# Side-chain changes in a minibinder for a Fusobacteriaceae protein

A surface that mixes nonpolar side chains with exposed charges poses a double problem: a binder must cover the greasy parts while leaving each charge either a partner or access to water. This site, on a thiamine-binding protein domain-containing protein from Fusobacteriaceae, was such a surface, largely helical and rich in glutamate. None of these binders was made or tested, and all structures and binding effects are predictions.

Target sequence: MALANLDIQILPSLEGGTEKDKYRVIDAVIEYIQGTGLKYEVGALGTAVEGEFEELLEVLKKSQEICFTYGADRVCTVAKFDHKKEGITIDEKVAKFRK

Starting 85-residue minibinder: GLSEEERRFRRMVGFVKAEARIFAKADAYENPGNPEVNMTFEDFFEQNAREILERRVAKGKITEKQAKRALPLAMARMREVVAAQ

This is the structural model for those sequences.
């Protein structure tokens, strides 16, 4: 199946939580992504993930569950998809800008 | 090399492991005095992985046979992570 890209940014709110508590939630989501085996790149404002579209939807769904499980009471999520019928990879868009 | 079906199966096992690990960490962190007080991280992981696989079977995403095969593979992958520490 064709590869797509997701860039996901998690903005959790924790009632009575500290900045450290907020980053614990964000880190859990990133750690989940790392554990899936999908190709990813962690950025300052979000994490890029590459996979089949249904896999990216699963990542998006689980990110919400993880946030609430790890103590958030509200999560604002910014998700960007790049979805091309023939498929598209992160590298073909950005590799030329590395090094 | 692996067949397409086996690659997809192994990818699914990876997702189960990733989810089970993250929720097991939450279980261990939030419930140090859990009524199942002698539970290890591995016990929490296995419990979570079983629940995840059961839900996937109930939704028709995998068969019972696939779920039975997936559990020991998810456990093995988690143990490899621990051994690499």
């Amino acid at each position: 199946m064709a590869l797509a890209n997701l860039d996901i940014q998690i903005l959790p709110s924790l009632e009575g939580g500290t900045e450290k508590d907020k980053y614990r939630v964000i880190d859990a989501v990133i750690e989940y992504i790392q554990g899936t085996g999908l190709k990813y790149e962690v950025g300052a404002l979000g994490t890029a993930v590459e996979g089949e579209f249904e896999e990216l939807l699963e990542v998006l769904k689980k990110s919400q569950e993880i946030c609430f499980t790890y103590g958030a009471d509200r999560v604002c999520t910014v998700a960007k998809f790049d979805h091309k019928k023939e498929g598209i990879t992160i590298d073909e868009k950005v590799a030329k800008f590395r090094k | 090399g692996l067949s397409e079906e086996e690659r997809r199966f192994r990818r699914m096992v990876g997702f189960v492991k990733a989810e089970a690990r993250i929720f097991a960490k939450a279980d261990a962190y939030e419930n140090p005095g859990n009524p199942e007080v002698n539970m290890t991280f591995e016990d929490f992981f296995e419990q979570n992985a079983r629940e995840i696989l059961e839900r996937r079977v109930a939704k028709g995403k995998i068969t019972e046979k696939q779920a039975k095969r997936a559990l020991p593979l998810a456990m093995a992958r988690m143990r490899e992570v621990v051994a690499a520490q």

The binder's first helix supplied most of the starting interface. Its Phe15, Ala18, Ile22 and Phe23 lay against the target, while its Arg11, Glu19, Arg21 and Lys25 formed salt bridges. Every change was made in the binder, and each design was compared with the working design, meaning the best one up to that point.

## Design 1: Arg14, Tyr23 and Arg29

Arginine in place of Gly14, tyrosine in place of Phe23 and arginine in place of Tyr29 were together computed to be about neutral. Arg14 rested on target Thr36, which glycine had only grazed. Tyr23 kept the ring's contacts with target Ile66 and Thr69 but lost target Glu65. Arg29 still lay against target Arg24, now pairing like charges. Gains and losses may have cancelled, and the starting sequence remained the working design.

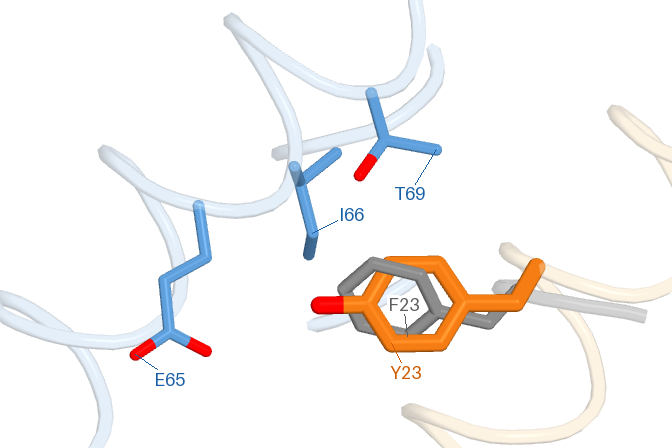
Tyrosine in place of Phe23 beside target Glu65, Ile66 and Thr69, with the old side chain gray, the new one orange and target residues blue. Only one of the repeated predictions is pictured each time, with dashes for its possible hydrogen bonds; some don't hold up in repeat predictions, and the text doesn't count them.

## Design 2: Glu3 and Arg14

Glutamate in place of Ser3, with arginine in place of Gly14, was expected to hurt badly. The binder could no longer be placed reliably on the target. Ser3 had occupied a loop without lasting target contacts, and Arg14 had been tolerated in design 1, so the contacts did not explain the loss.

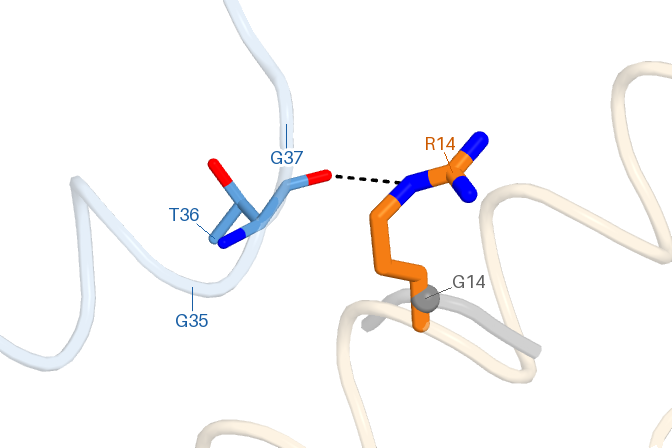
Arginine in place of Gly14, near target Gly35, Thr36 and Gly37.

## Design 3: Tyr15, Gln30 and Arg61

Tyrosine in place of Phe15, glutamine in place of Glu30 and arginine in place of Lys61 were computed to be strongly unfavorable, leaving no dependable pose. Of the original residues, only Phe15 had engaged the target, at its Thr36, Leu38, Glu55, Glu58 and Val59. Burying a hydroxyl there may have been costly, although that change was not isolated.

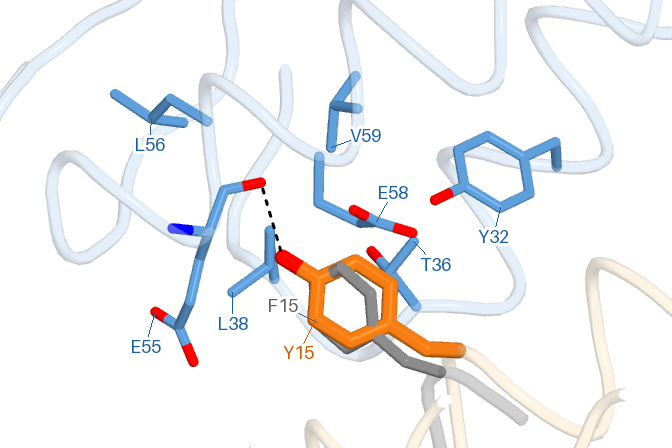
Tyrosine in place of Phe15, among target residues including Thr36, Leu38, Glu55 and Val59.

## Design 4: Asp18 and Trp29

With aspartate in place of Ala18 and tryptophan in place of Tyr29, the computed effect was highly unfavorable. The binding geometry became uncertain. Ala18 had fitted against target Tyr32, Gly35 and Thr36, where a carboxylate would probably shed water without finding a partner. Tryptophan could also have disturbed the packing on target Arg24.

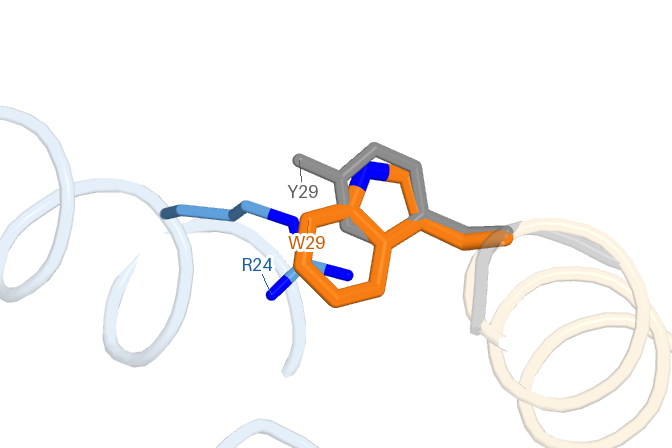
Tryptophan in place of Tyr29 near target Arg24, with the variant overlaid on the earlier pose.

## Design 5: Tyr11 and Asp29

Putting tyrosine in place of Arg11 and aspartate in place of Tyr29 was expected to hurt greatly. No trustworthy complex emerged. The changes removed the charge that had paired with target Glu55 and the ring that had covered target Arg24. Aspartate might have attracted that arginine, but any such benefit was apparently insufficient.

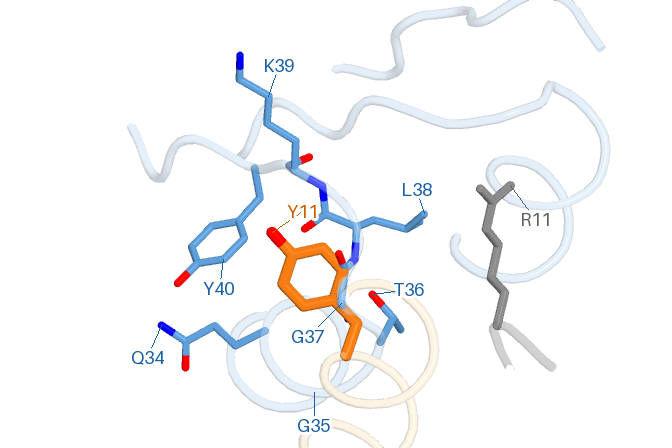
Tyrosine in place of Arg11, superimposed on the earlier pose near target Thr36, Gly37 and Leu38.

## Design 6: Asp11, Gln14 and Tyr61

Aspartate in place of Arg11, glutamine in place of Gly14 and tyrosine in place of Lys61 were computed to be very unfavorable. The binder's position was left unresolved. Gly14 had made only glancing contact and binder Lys61 nothing steady, so a plausible cause was the reversed charge facing target Glu55, formerly Arg11's partner.

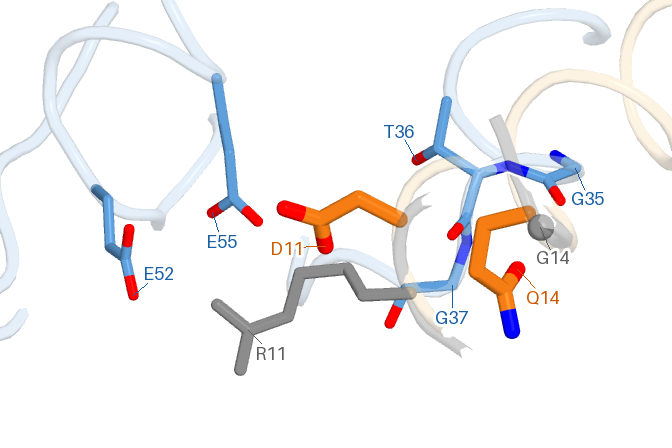
Aspartate in place of Arg11 and glutamine in place of Gly14, overlaid on the earlier pose near target Thr36, Glu52 and Glu55.

## Design 7: Tyr23 and Leu25

Tyrosine in place of Phe23, paired with leucine in place of Lys25, was expected to hurt severely. The binder shifted, and neither new residue held a contact. Since Tyr23 had been tolerated in design 1, the likelier cause was losing Lys25's salt bridge to target Glu31, which leucine could not replace.

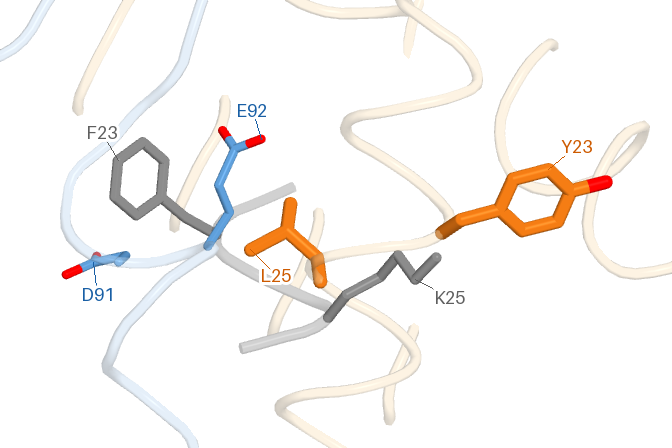
Tyrosine in place of Phe23 and leucine in place of Lys25, with target Asp91 and Glu92 and the old binder overlaid on the new pose.

## Design 8: Leu22, Ile23 and Phe29

The computed result of leucine in place of Ile22, isoleucine in place of Phe23 and phenylalanine in place of Tyr29 was strongly unfavorable, with no reliable placement. Ile22 and Phe23 had both pressed on target Ile66 and its neighbors. All the replacements were nonpolar, suggesting that shape mattered as well as greasiness.

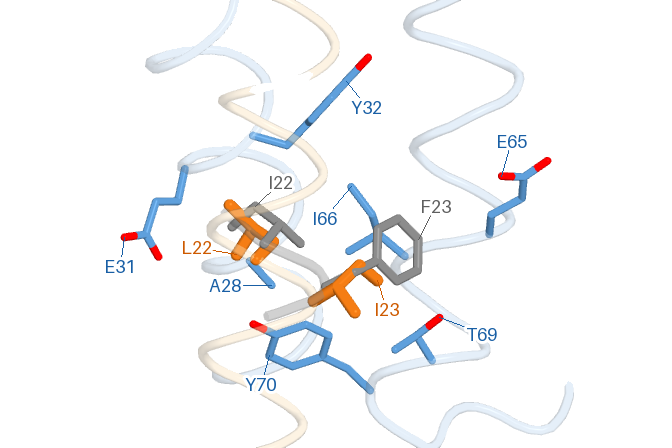
Leucine in place of Ile22 and isoleucine in place of Phe23, beside target Tyr32, Ile66, Thr69 and Tyr70.

## Design 9: Glu2, Thr38 and Leu61

Glutamate in place of Leu2, threonine in place of Asn38 and leucine in place of Lys61 were expected to hurt substantially. These loop positions had no stable target contacts before or after. Elsewhere, binder Arg7 gained a salt bridge to target Glu52, while binder Arg21 and Arg56 lost theirs to target Glu31 and Glu58. The effect was presumably indirect.

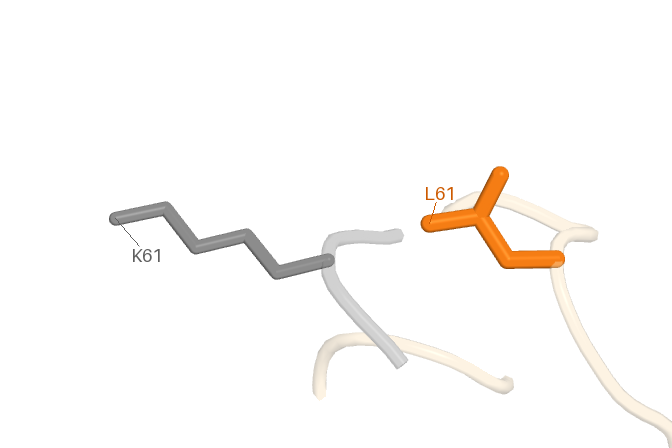
Leucine in place of Lys61, with the old binder overlaid on the new pose and no target residue near enough to draw.

## Design 10: Met15 and Glu22

Methionine in place of Phe15 and glutamate in place of Ile22 were computed to be highly unfavorable. Met15 kept most of the ring's neighbors but lost target Val59. Glu22 added a hydrogen bond to target Tyr70, yet put a negative charge against target Ile66 and near target Glu31. Surrounding salt bridges also rearranged. Thinner packing and a poorly placed charge probably outweighed the new polar contacts.

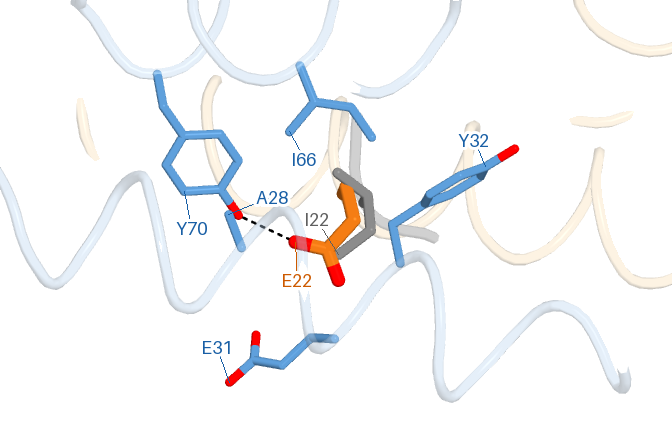
Glutamate in place of Ile22, among target Ala28, Glu31, Tyr32, Ile66 and Tyr70.

## Design 11: Trp18, Gln19 and Tyr26

Together, tryptophan in place of Ala18, glutamine in place of Glu19 and tyrosine in place of Ala26 were expected to hurt badly. No convincing pose remained. Both alanines had touched the target directly, Ala26 at target Tyr70, so large rings may not have fitted. Glutamine also lacked the charge for Glu19's salt bridge to target Lys62.

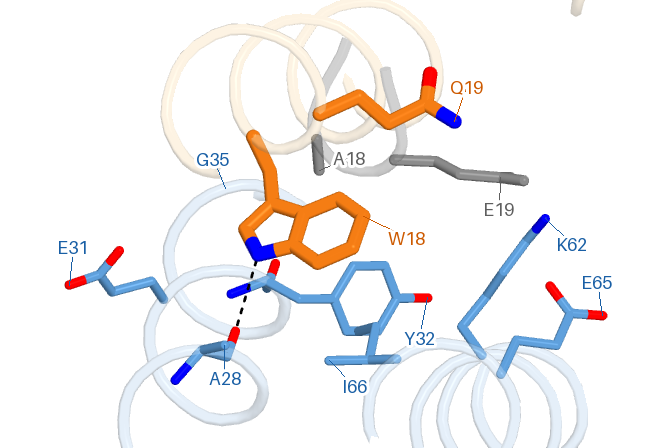
Tryptophan in place of Ala18 and glutamine in place of Glu19, near target Tyr32, Gly35, Lys62 and Glu65.

## Design 12: Gln18 and Arg23

Glutamine in place of Ala18, with arginine in place of Phe23, was computed to be very unfavorable, and the complex was poorly defined. Glutamine may have crowded alanine's close fit, while arginine put a charge where a ring had covered target Ile66. Either could have been responsible.

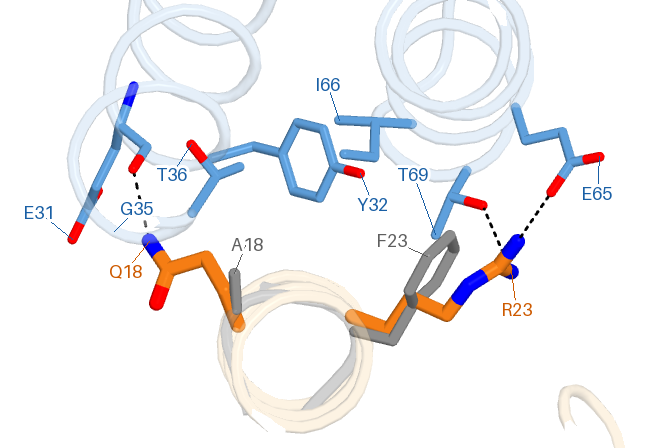
Glutamine in place of Ala18 and arginine in place of Phe23, near target Tyr32, Gly35, Glu65 and Ile66.

## Design 13: Arg14, Trp21 and Tyr23

Arginine in place of Gly14, tryptophan in place of Arg21 and tyrosine in place of Phe23 were expected to help, and this became the working design. Arg14 hydrogen-bonded to the backbone of target Thr36. Trp21 replaced the salt bridge to target Glu31 with a hydrogen bond, which an indole NH can donate. Tyr23 kept its packing on target Ile66 and Thr69 and hydrogen-bonded to target Glu65.

Supplying donors to these oxygen-rich edges plausibly explained the gain. Design 1 had shared Arg14 and Tyr23, which suggested a role for Trp21, but it had also differed at position 29.

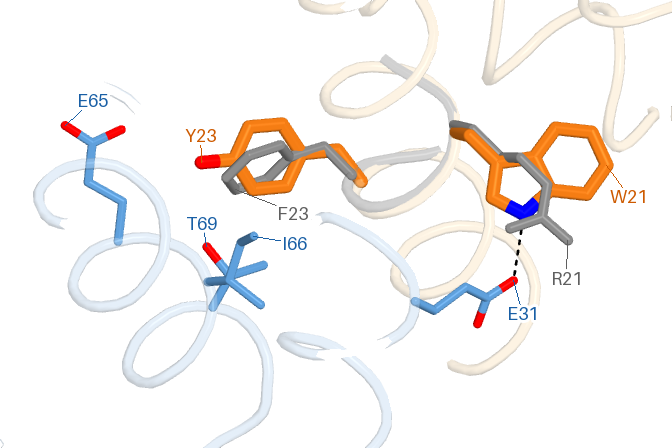
Tyrosine in place of Phe23 and tryptophan in place of Arg21, with target Glu31, Glu65, Ile66 and Thr69.

## Design 14: Asn8, Asn17 and Trp18

Asparagine in place of both Arg8 and Lys17, plus tryptophan in place of Ala18, was computed to be strongly unfavorable. The binder had no credible placement. Arg8 had formed a salt bridge with target Glu52, whereas Lys17 had only brushed target Gly35. Crowding at position 18 was again a likely cause, possibly compounded by the missing bridge.

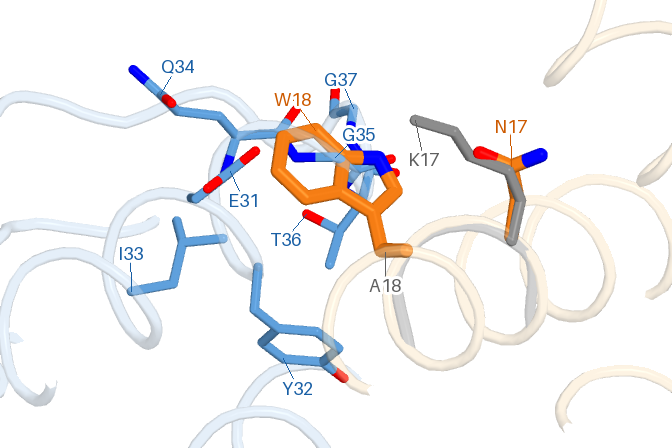
Tryptophan in place of Ala18 and asparagine in place of Lys17, overlaid on the earlier pose along target Glu31 through Gly37.

## Design 15: Trp17 and Arg29

Tryptophan in place of Lys17 and arginine in place of Tyr29 were computed to be favorable, and both were carried forward. Trp17 lay against target Gly35, which lysine had scarcely reached. Glycine leaves the backbone exposed to a flat ring, so this packing may have driven the gain. Arg29 stayed against target Arg24 despite their like charges, and its own contribution was unclear. Meanwhile, binder Arg14 moved its hydrogen bond to the backbone of target Gly35, and binder Ile22 lost contact with target Tyr32.

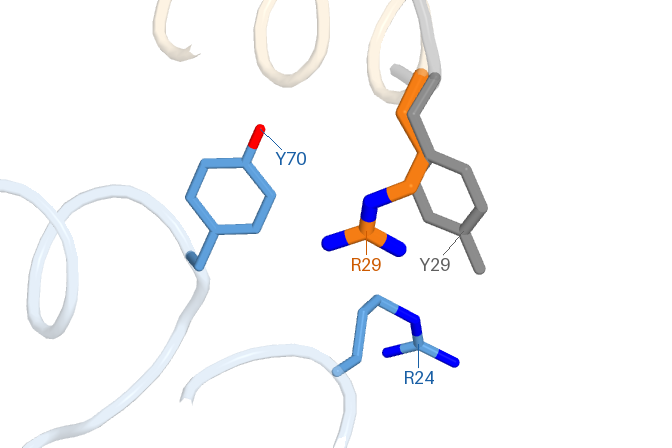
Arginine in place of Tyr29, with target Arg24 and Tyr70.

## Design 16: Glu47, Ala52 and Ala68

Little difference was expected from glutamate in place of Gln47 and alanine in place of both Ile52 and Lys68. These positions, on the binder's second and third helices, made no persistent target contact in either form. The working design stayed as it was.

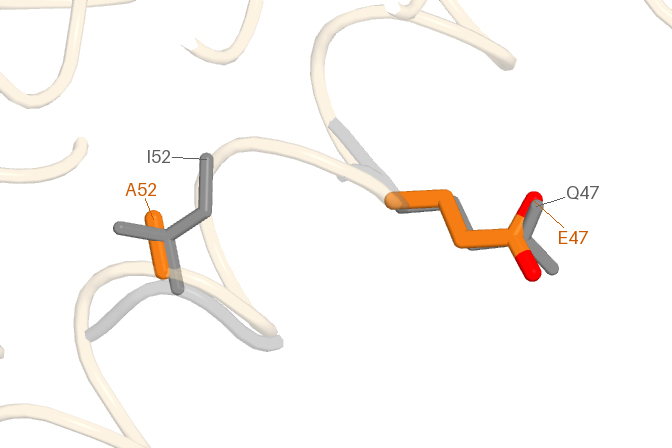
Glutamate in place of Gln47 and alanine in place of Ile52, with no target residue within drawing range.

## Design 17: Gln48 and Ala68

Glutamine in place of Asn48 and alanine in place of Lys68 were computed to be roughly neutral. Neither the old nor the new side chains engaged the target steadily, and the changes were not kept.

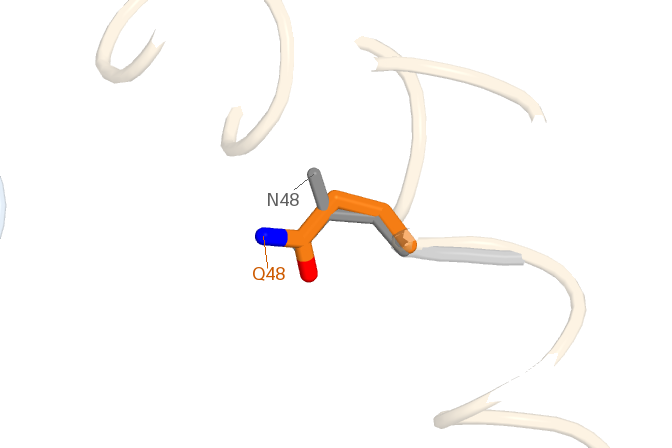
Glutamine in place of Asn48, with no target residue close enough to show.

## Design 18: Leu17, Val22 and His25

Leucine in place of Trp17, valine in place of Ile22 and histidine in place of Lys25 were expected to hurt greatly. Leu17 lost the contact with target Gly35, and His25 only skimmed target Glu31 and Tyr70, giving up lysine's salt bridge. Binder Tyr23 also lost its hydrogen bond to target Glu65. Val22 retained most of isoleucine's contacts, making the other changes the likelier causes.

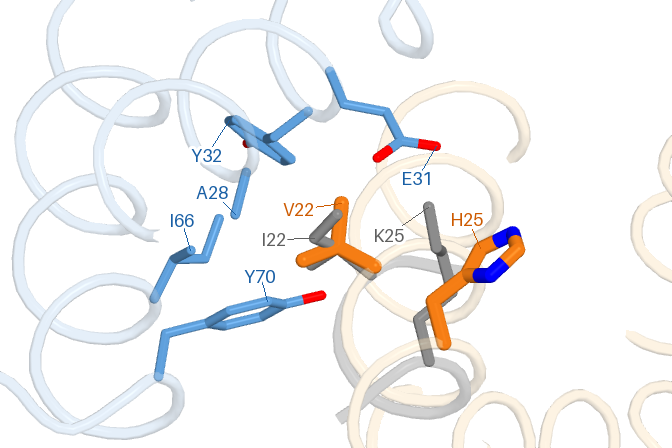
Valine in place of Ile22 and histidine in place of Lys25, near target Glu31, Tyr32, Ile66 and Tyr70.

## The final design

Design 15 was the best overall, computed to be far more favorable than the start. It carried Arg14, Trp21 and Tyr23 from design 13, together with Trp17 and Arg29.

Final sequence: GLSEEERRFRRMVRFVWAEAWIYAKADARENPGNPEVNMTFEDFFEQNAREILERRVAKGKITEKQAKRALPLAMARMREVVAAQ

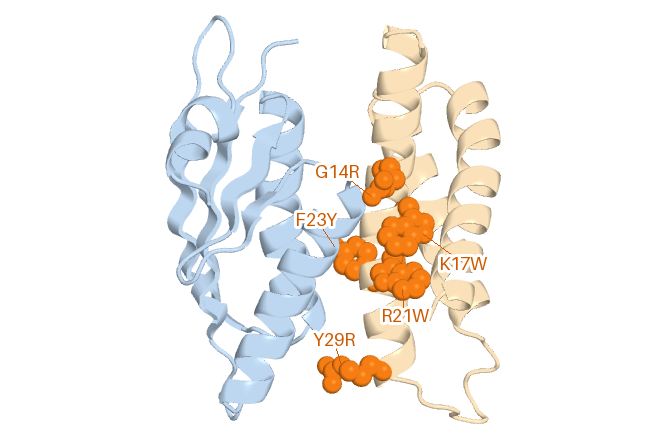
The final complex, with the target pale blue, the binder pale orange and side chains that differ from the start as orange spheres.

## What this target wants from a binder

The predictions favored a helix with a closely fitted nonpolar center: Phe15 against target Leu38 and Val59, a small Ala18 against target Tyr32 and Gly35, and Ile22 against target Ile66 and Tyr70. Around it, they favored keeping binder Arg8, Arg11 and Lys25 as positive partners for target Glu52, Glu55 and Glu31, respectively.

The predicted gains came from grouped changes at the margins, mainly rings and hydrogen-bond donors: Arg14 and Trp17 at target Gly35, Trp21 at target Glu31 and Tyr23 at target Glu65. The changes tried on the other helices offered no benefit, and loop changes were not reliably harmless.

Although no change was tried alone, the predictions argued against bulk or charge at binder position 18, replacing Phe15 or Ile22, giving up the aromatic ring at binder position 23, and removing the positive charge of Arg11 or Lys25.